The target is a transposase IS200-like domain-containing protein from Chloroflexota.

Target sequence: METLRITDDACLYFLTYSVIEWLPVFVAEEPCCIITDSLNYCHRNRHLRISGFVIMPTHLHLIVFDAEFDNKRLAQTLTDMRKFTGHKLLVYSQQHLPAAFATTMQKTSRADRDNQFWQQGRHAEAIYGRDFFAEKLGYLHDNPRRKGLVWEPTQWRFSSAAYWLAEPPGSSDVILTAVEW

Starting binder: MKFKEFFKGLNLEDAILMALIIELEAIKNGDEDIDFDSYEDVAESMAKTAKNKSLKKELKALIKELKEKRKKR

Here is the predicted structure of the unmutated complex.
């Protein structure tokens, strides 16, 4: 397990990506793996570090940073990842989901230009301290329980909760990095 | 029932139906900022074509209830 120490001037970022029109795309393994494979590719090849994640049926949350806290590189990596996953997930949706999904994506995307899968606007919150990090990670992990999808956060497969919180520790489909504050 | 089992063993259509039902219930209860108008076309299409009769019936009931709430606004 990788552990990186944060400096006084550095932060992590809490991000939310939502599917266009809140369509429930992430209800099977294949679309979730498109996300987790892309995150792991960026970890190995683009200096991306992930401290928390959850994939909900209609959206996902991430806590991420650049391995060297290079925010310009991080922003470019995230832009490229959204473009890549948006394309792959649009193709997946056209091939495997009911026709009404693709029709809805096409109608809405005329207003959004080129992005037919992800909603425009990216909620990014800077995380500078240990207490706020714990709060956001807890919020992220609790999403499936609050939605009524599981009884406890550690029961959701496409989440970092089992890795960080379960005893004994569960697995994670995403390579995770611990942060020392 | 736990989510690990919630989608476990479901075919894709049933998983979609269950996810739509969860979202429509949340909208009905005021737990979500999502507007029913966003889901209406997809929910109607699934209600017409779904093979699972129990989930189809539940989805149809939720659509009807949400349409009635919209008329009263």

All structures and binding effects described here, however plausible, are computed predictions rather than measurements.

In the first round, the I16->M/I34->A variant ranks below the starting binder in predicted binding. In the binder's first helix, I16 lies against the target's P98 and F101; methionine keeps F101 but trades P98 for P24 and L97. The binder's loop residue I34 rests on target W22, which alanine no longer holds. A salt bridge from binder E32 to target K147 also disappears. Lost cover on the tryptophan may contribute, though neither swap is tested alone.

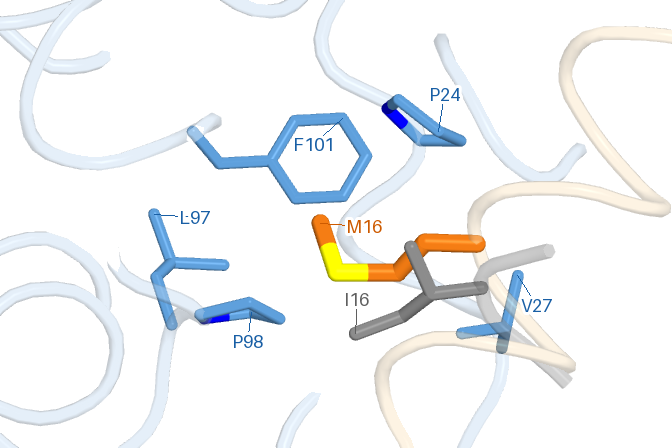
I16->M, with the old side chain in gray, the new one in orange, and target residues P24, L97, P98 and F101 in blue. Throughout, dashed lines are the polar contacts of just the one model drawn; the text follows the consensus of the predictions, so the two can differ.

The pair K2->G/L12->M is classed as reducing predicted affinity. In the binder's N-terminal loop, K2 lies along target W151 and Q155, whereas glycine only grazes Q155. In the first helix, methionine keeps leucine's contact with target L97 but exchanges H96 for A28. Glycine removes a side chain and frees the backbone, both plausible costs. The starting binder remains the parent sequence.

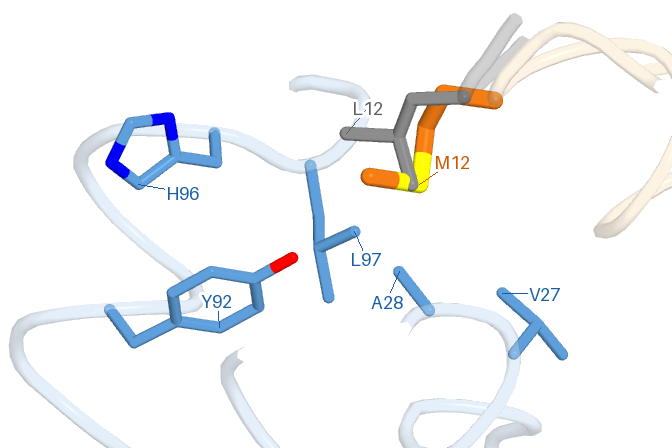
L12->M near target A28, H96 and L97.

With A15->G/S38->R, predicted affinity is about unchanged, and the parent sequence stays. Removing the methyl group of A15 in the first helix leaves little contact with target V27. In the second helix, arginine replaces serine's hydrogen bond to target E21 with a salt bridge. The effects may cancel, or both may be small.

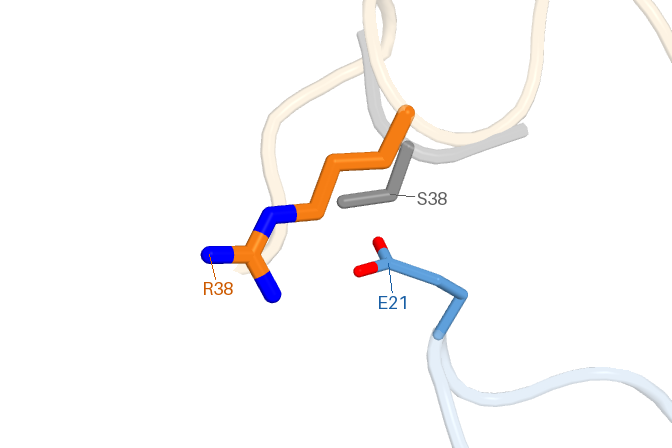
S38->R beside target E21.

If the binder carries F3->K/S38->L, it is expected to bind about as strongly, so neither swap is kept. Binder F3 touches target L149 and W156 and forms a backbone-to-backbone hydrogen bond with L149; lysine merely brushes W151 and Q155. Binder F6, however, moves onto V27 and W156, perhaps compensating. Leucine at 38 leans on target E21, suggesting that a hydrogen bond there is dispensable.

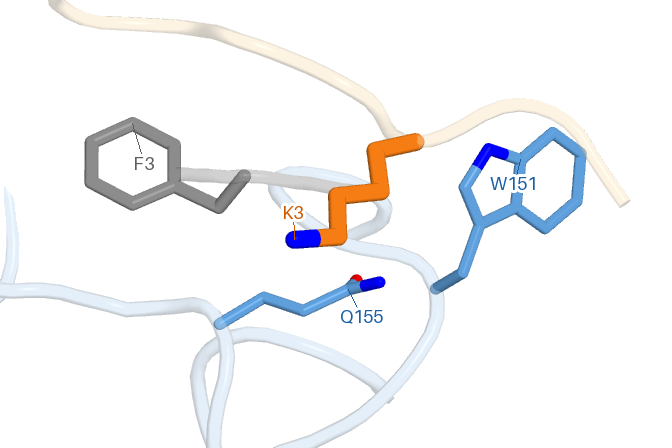
F3->K near target W151 and Q155, with the old binder laid onto the new pose.

In models of the complex, the L12->F/E23->F variant binds far less favorably than the parent sequence. In the parent, L12 meets target H96 and L97, while E23, further along the same helix, touches target T58 and pairs with K147. The variant cannot be placed reliably, so its contacts are unknown. Phenylalanine cannot replace the charge at 23 and may be too bulky at 12.

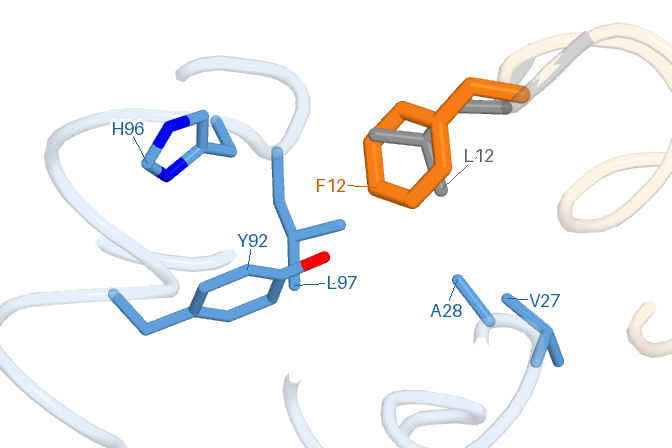
L12->F near target H96 and L97.

Benchmarked against the parent sequence, E32->D/S38->T ranks higher in predicted binding and becomes the new parent. The shorter aspartate preserves the binder loop's salt bridge to target K147. Threonine sits against target E21 in place of serine's hydrogen bond. Elsewhere, binder F6 gains target L149 and F7 gains W156. This added hydrophobic contact may help, but the credit cannot be divided between the swaps.

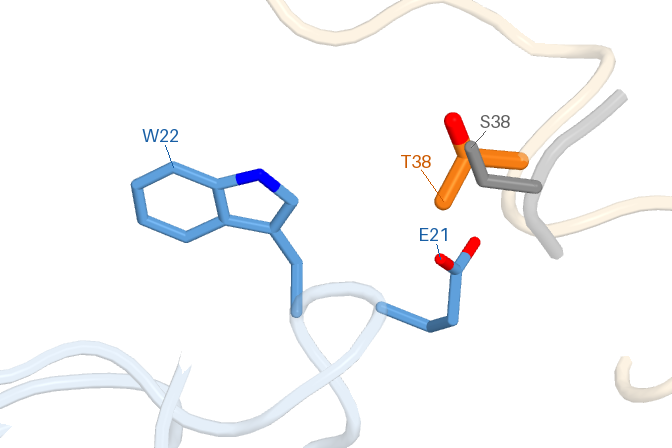
S38->T beside target E21 and W22.

The pair E5->D/I22->A is classed as enhancing predicted affinity, and both swaps pass into the parent sequence. In the N-terminal loop, E5 touches target W156, while aspartate has no lasting partner. In the first helix, alanine still contacts target K147, as isoleucine did. Meanwhile binder K2 gains the target's G148, L149 and V150. The smaller side chains may let the N-terminal loop settle more closely against this stretch.

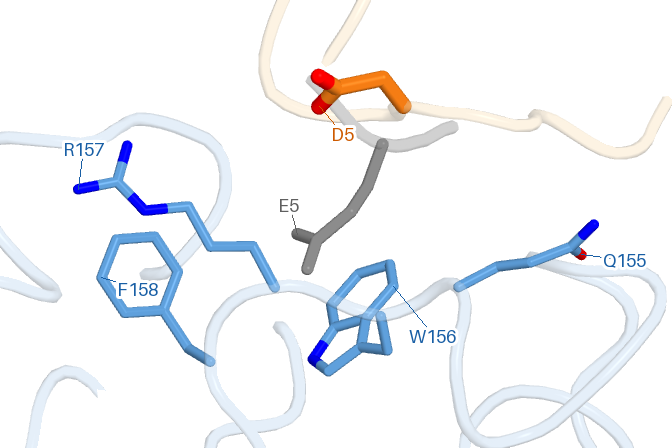
E5->D near target Q155, W156 and R157.

With F3->M/I16->M, predicted affinity falls sharply. Methionine at 3 loses the backbone hydrogen bond to target L149, and binder K2 leaves L149 too. Methionine at 16 adds target P24 and L97 to P98 and F101, but binder A19 and L20 lose P24. Both variants with M16 fare poorly and detach L20 from P24, so the longer side chain may displace its neighbors.

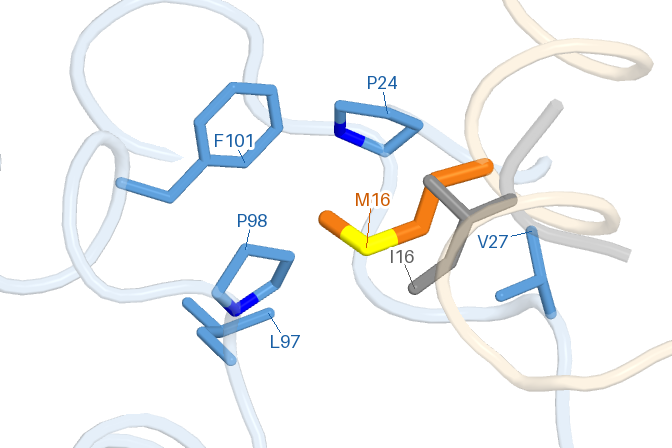
I16->M among target P24, L97, P98 and F101.

A binder edited by F3->A/E23->Q is expected to bind far more weakly. Alanine loses the backbone bond to target L149 and only skims Q155. Glutamine has glutamate's shape without its charge: the salt bridge to target K147 goes, little contact with T58 remains, and binder A22 also leaves K147. Since replacing F3 was tolerated in an earlier parent, the lost charge is a reasonable suspect, though F3 may matter more now.

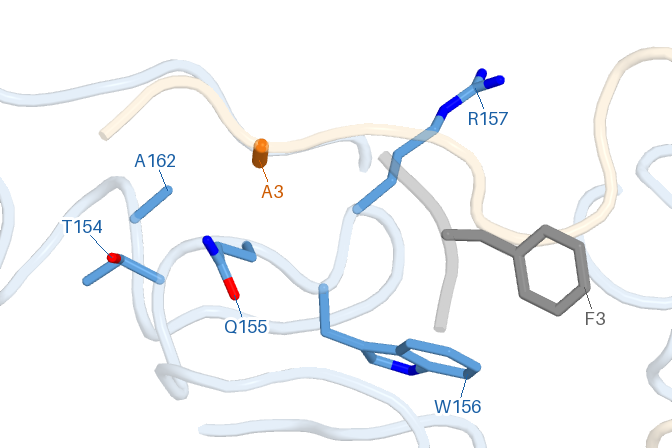
F3->A near target Q155 and W156, with the old binder laid onto the new pose.

The modelled K2->D/A15->P variant binds much less favorably than the parent sequence. No dependable binding arrangement emerges to compare with K2 along target G148 to W151, or A15 against V27. Aspartate shortens the side chain and reverses its charge, while proline lacks the amide hydrogen that a helix uses. Either could be responsible.

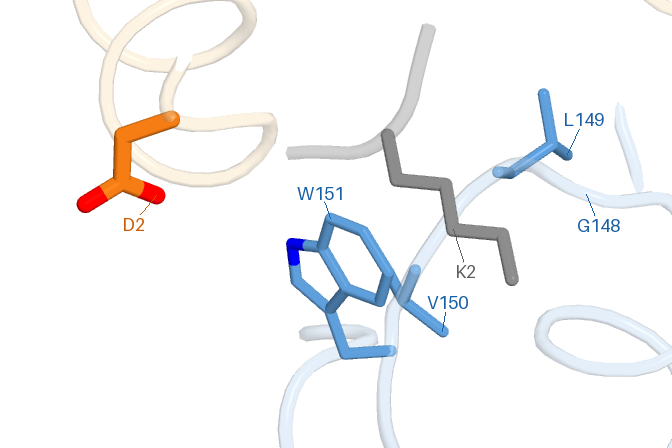
K2->D near target G148 to W151, with the variant laid onto the earlier design's pose.

Set against the parent sequence, K2->E/L12->F ranks far lower in predicted binding. The parent's K2 follows target G148 to W151 and its L12 touches L97, but the variant's position is again uncertain. An acid at 2 and phenylalanine at 12 have each now appeared twice with this result, always alongside another suspect swap.

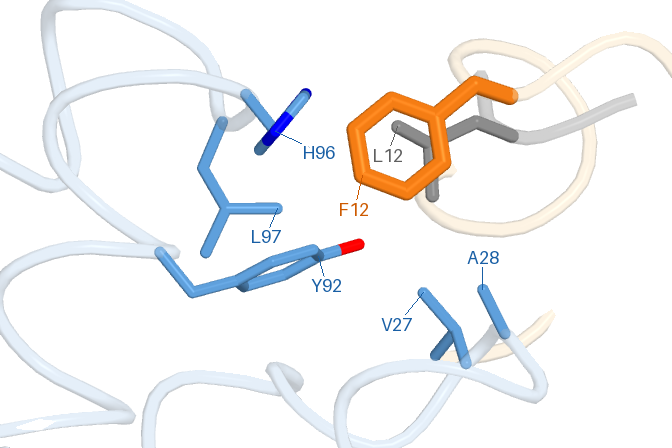
L12->F near target V27, A28 and L97.

The pair A15->M/L20->M is classed as greatly reducing predicted affinity. The methionines keep their predecessors' partners, target V27 and P24 respectively. Elsewhere, binder Y39 loses its hydrogen bond to the backbone of target W22, T38 leaves target E21, and A22 leaves K147. Longer side chains on the first helix may shift the binder enough to loosen the second.

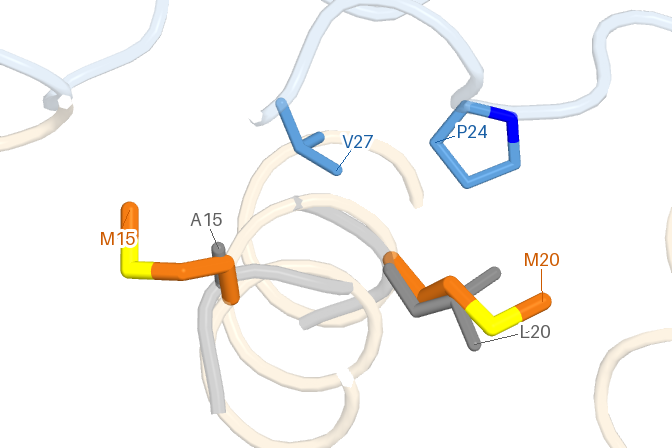
A15->M/L20->M against target V27 and P24.

With F6->H/A15->R, predicted affinity drops steeply. Histidine gives up the contacts of F6 with target V27 and W156 to touch L149 and hydrogen-bond to its backbone. Arginine stays on V27 and bonds to that backbone as well. Binder K2, however, loses target G148, L149 and V150. The new hydrogen bonds apparently do not repay the disturbed packing.

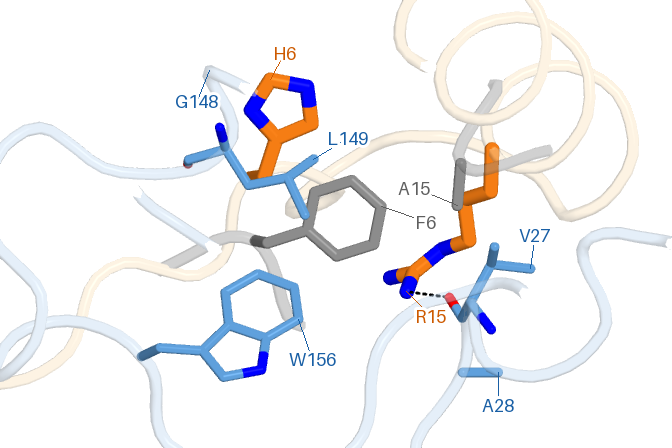
F6->H/A15->R near target V27, L149 and W156.

If the binder takes K2->Q/F7->M, it is predicted to bind much less strongly. Glutamine retains only target W151 from the stretch that lysine covers. The binder's loop residue F7 sits among target V27, A28, C32, W156 and F158, and methionine loses C32 and W156. A broad aromatic ring probably fills this hydrophobic site better than a thin, flexible chain.

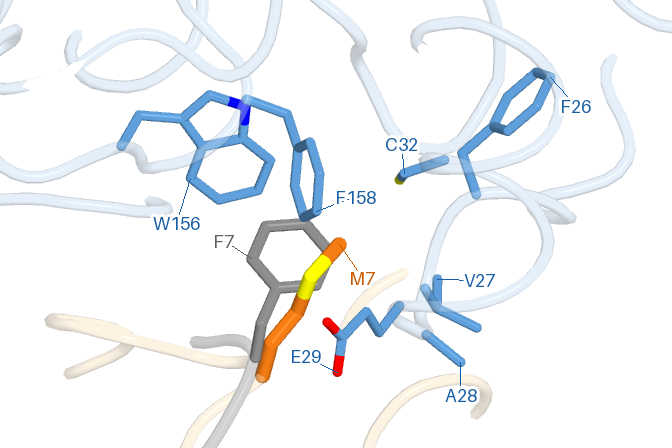
F7->M among target V27, A28, C32, W156 and F158.

In the computed complex, F6->Q/D32->Y binds far less favorably than the parent sequence. Glutamine keeps target W156, touches F158 and hydrogen-bonds to its backbone, but abandons V27. Tyrosine forfeits aspartate's salt bridge and makes only glancing contact with target T58, H59 and K147. A hydrophobic contact and a charge pair vanish together, and either could explain the decline.

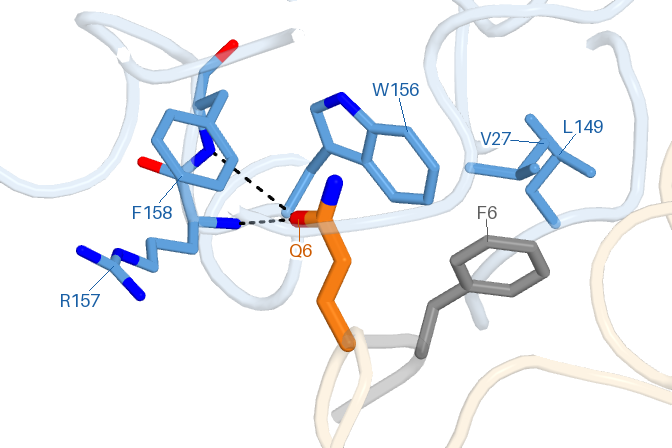
F6->Q near target V27, W156 and F158.

Compared with the parent sequence, M1->V/L20->R ranks lower in predicted binding. Either residue at the binder's N-terminus scarcely reaches target G148. Arginine keeps leucine's contact with target P24 and adds a hydrogen bond to the W22 backbone. Yet binder A19 leaves P24, A22 leaves K147, and E23 loses its salt bridge to K147 while gaining a hydrogen bond to T58. The new positive charge may compete for E23, a helical turn away.

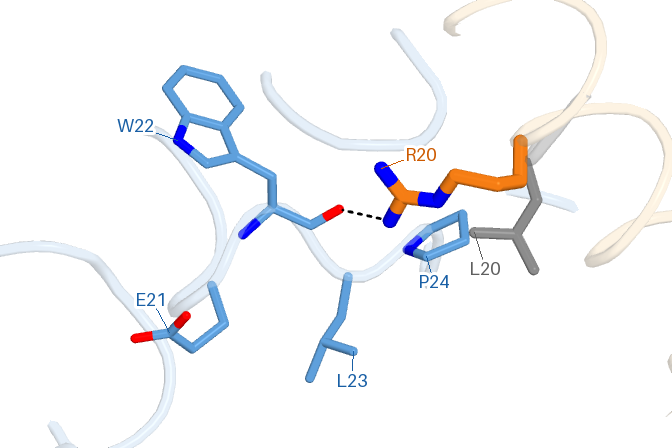
L20->R near target W22 and P24.

The best design carries E5->D/I22->A/E32->D/S38->T. It ranks far above the starting binder in predicted binding, and its interface is modelled with confidence.

Final binder: MKFKDFFKGLNLEDAILMALIAELEAIKNGDDDIDFDTYEDVAESMAKTAKNKSLKKELKALIKELKEKRKKR

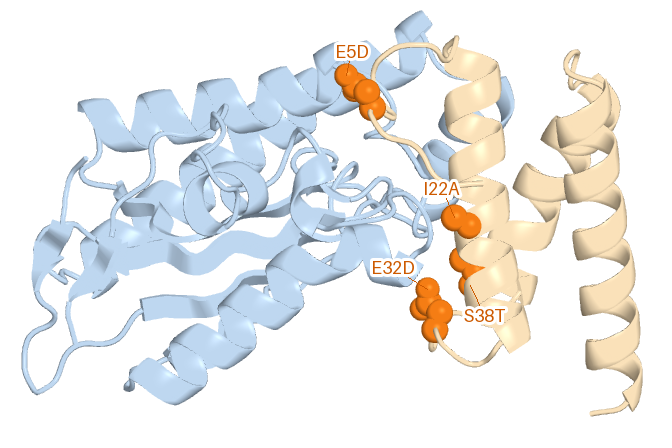
The whole final complex, with the target in pale blue, the binder in pale orange, and side chains that differ from the start as orange spheres.

Because the swaps come in pairs, preferences at single positions remain inferences. In the binder's N-terminal loop, the predictions favor lysine at 2 along target G148 to W151, F3 with its backbone bonded to L149, and phenylalanines at 6 and 7 against the hydrophobic patch around V27 and W156. In the first helix they favor compact nonpolar residues: L12 on target L97, A15 on V27, I16 on P98 and F101, and A19 and L20 on P24. Target K147 is best met by acids at binder positions 23 and 32, with a small residue at 22. Binder I34 and Y39 cover target W22, V42 and M46 meet F101 and P98, and position 38 tolerates varied side chains, with threonine in the best design.

The predictions argue against an acid at 2, polar replacements for F6, bulk at 12 or 15, proline at 15, longer chains at 16 or 20, and removing either acid facing target K147. They give little reason to trade established hydrophobic packing or a salt bridge for a new hydrogen bond.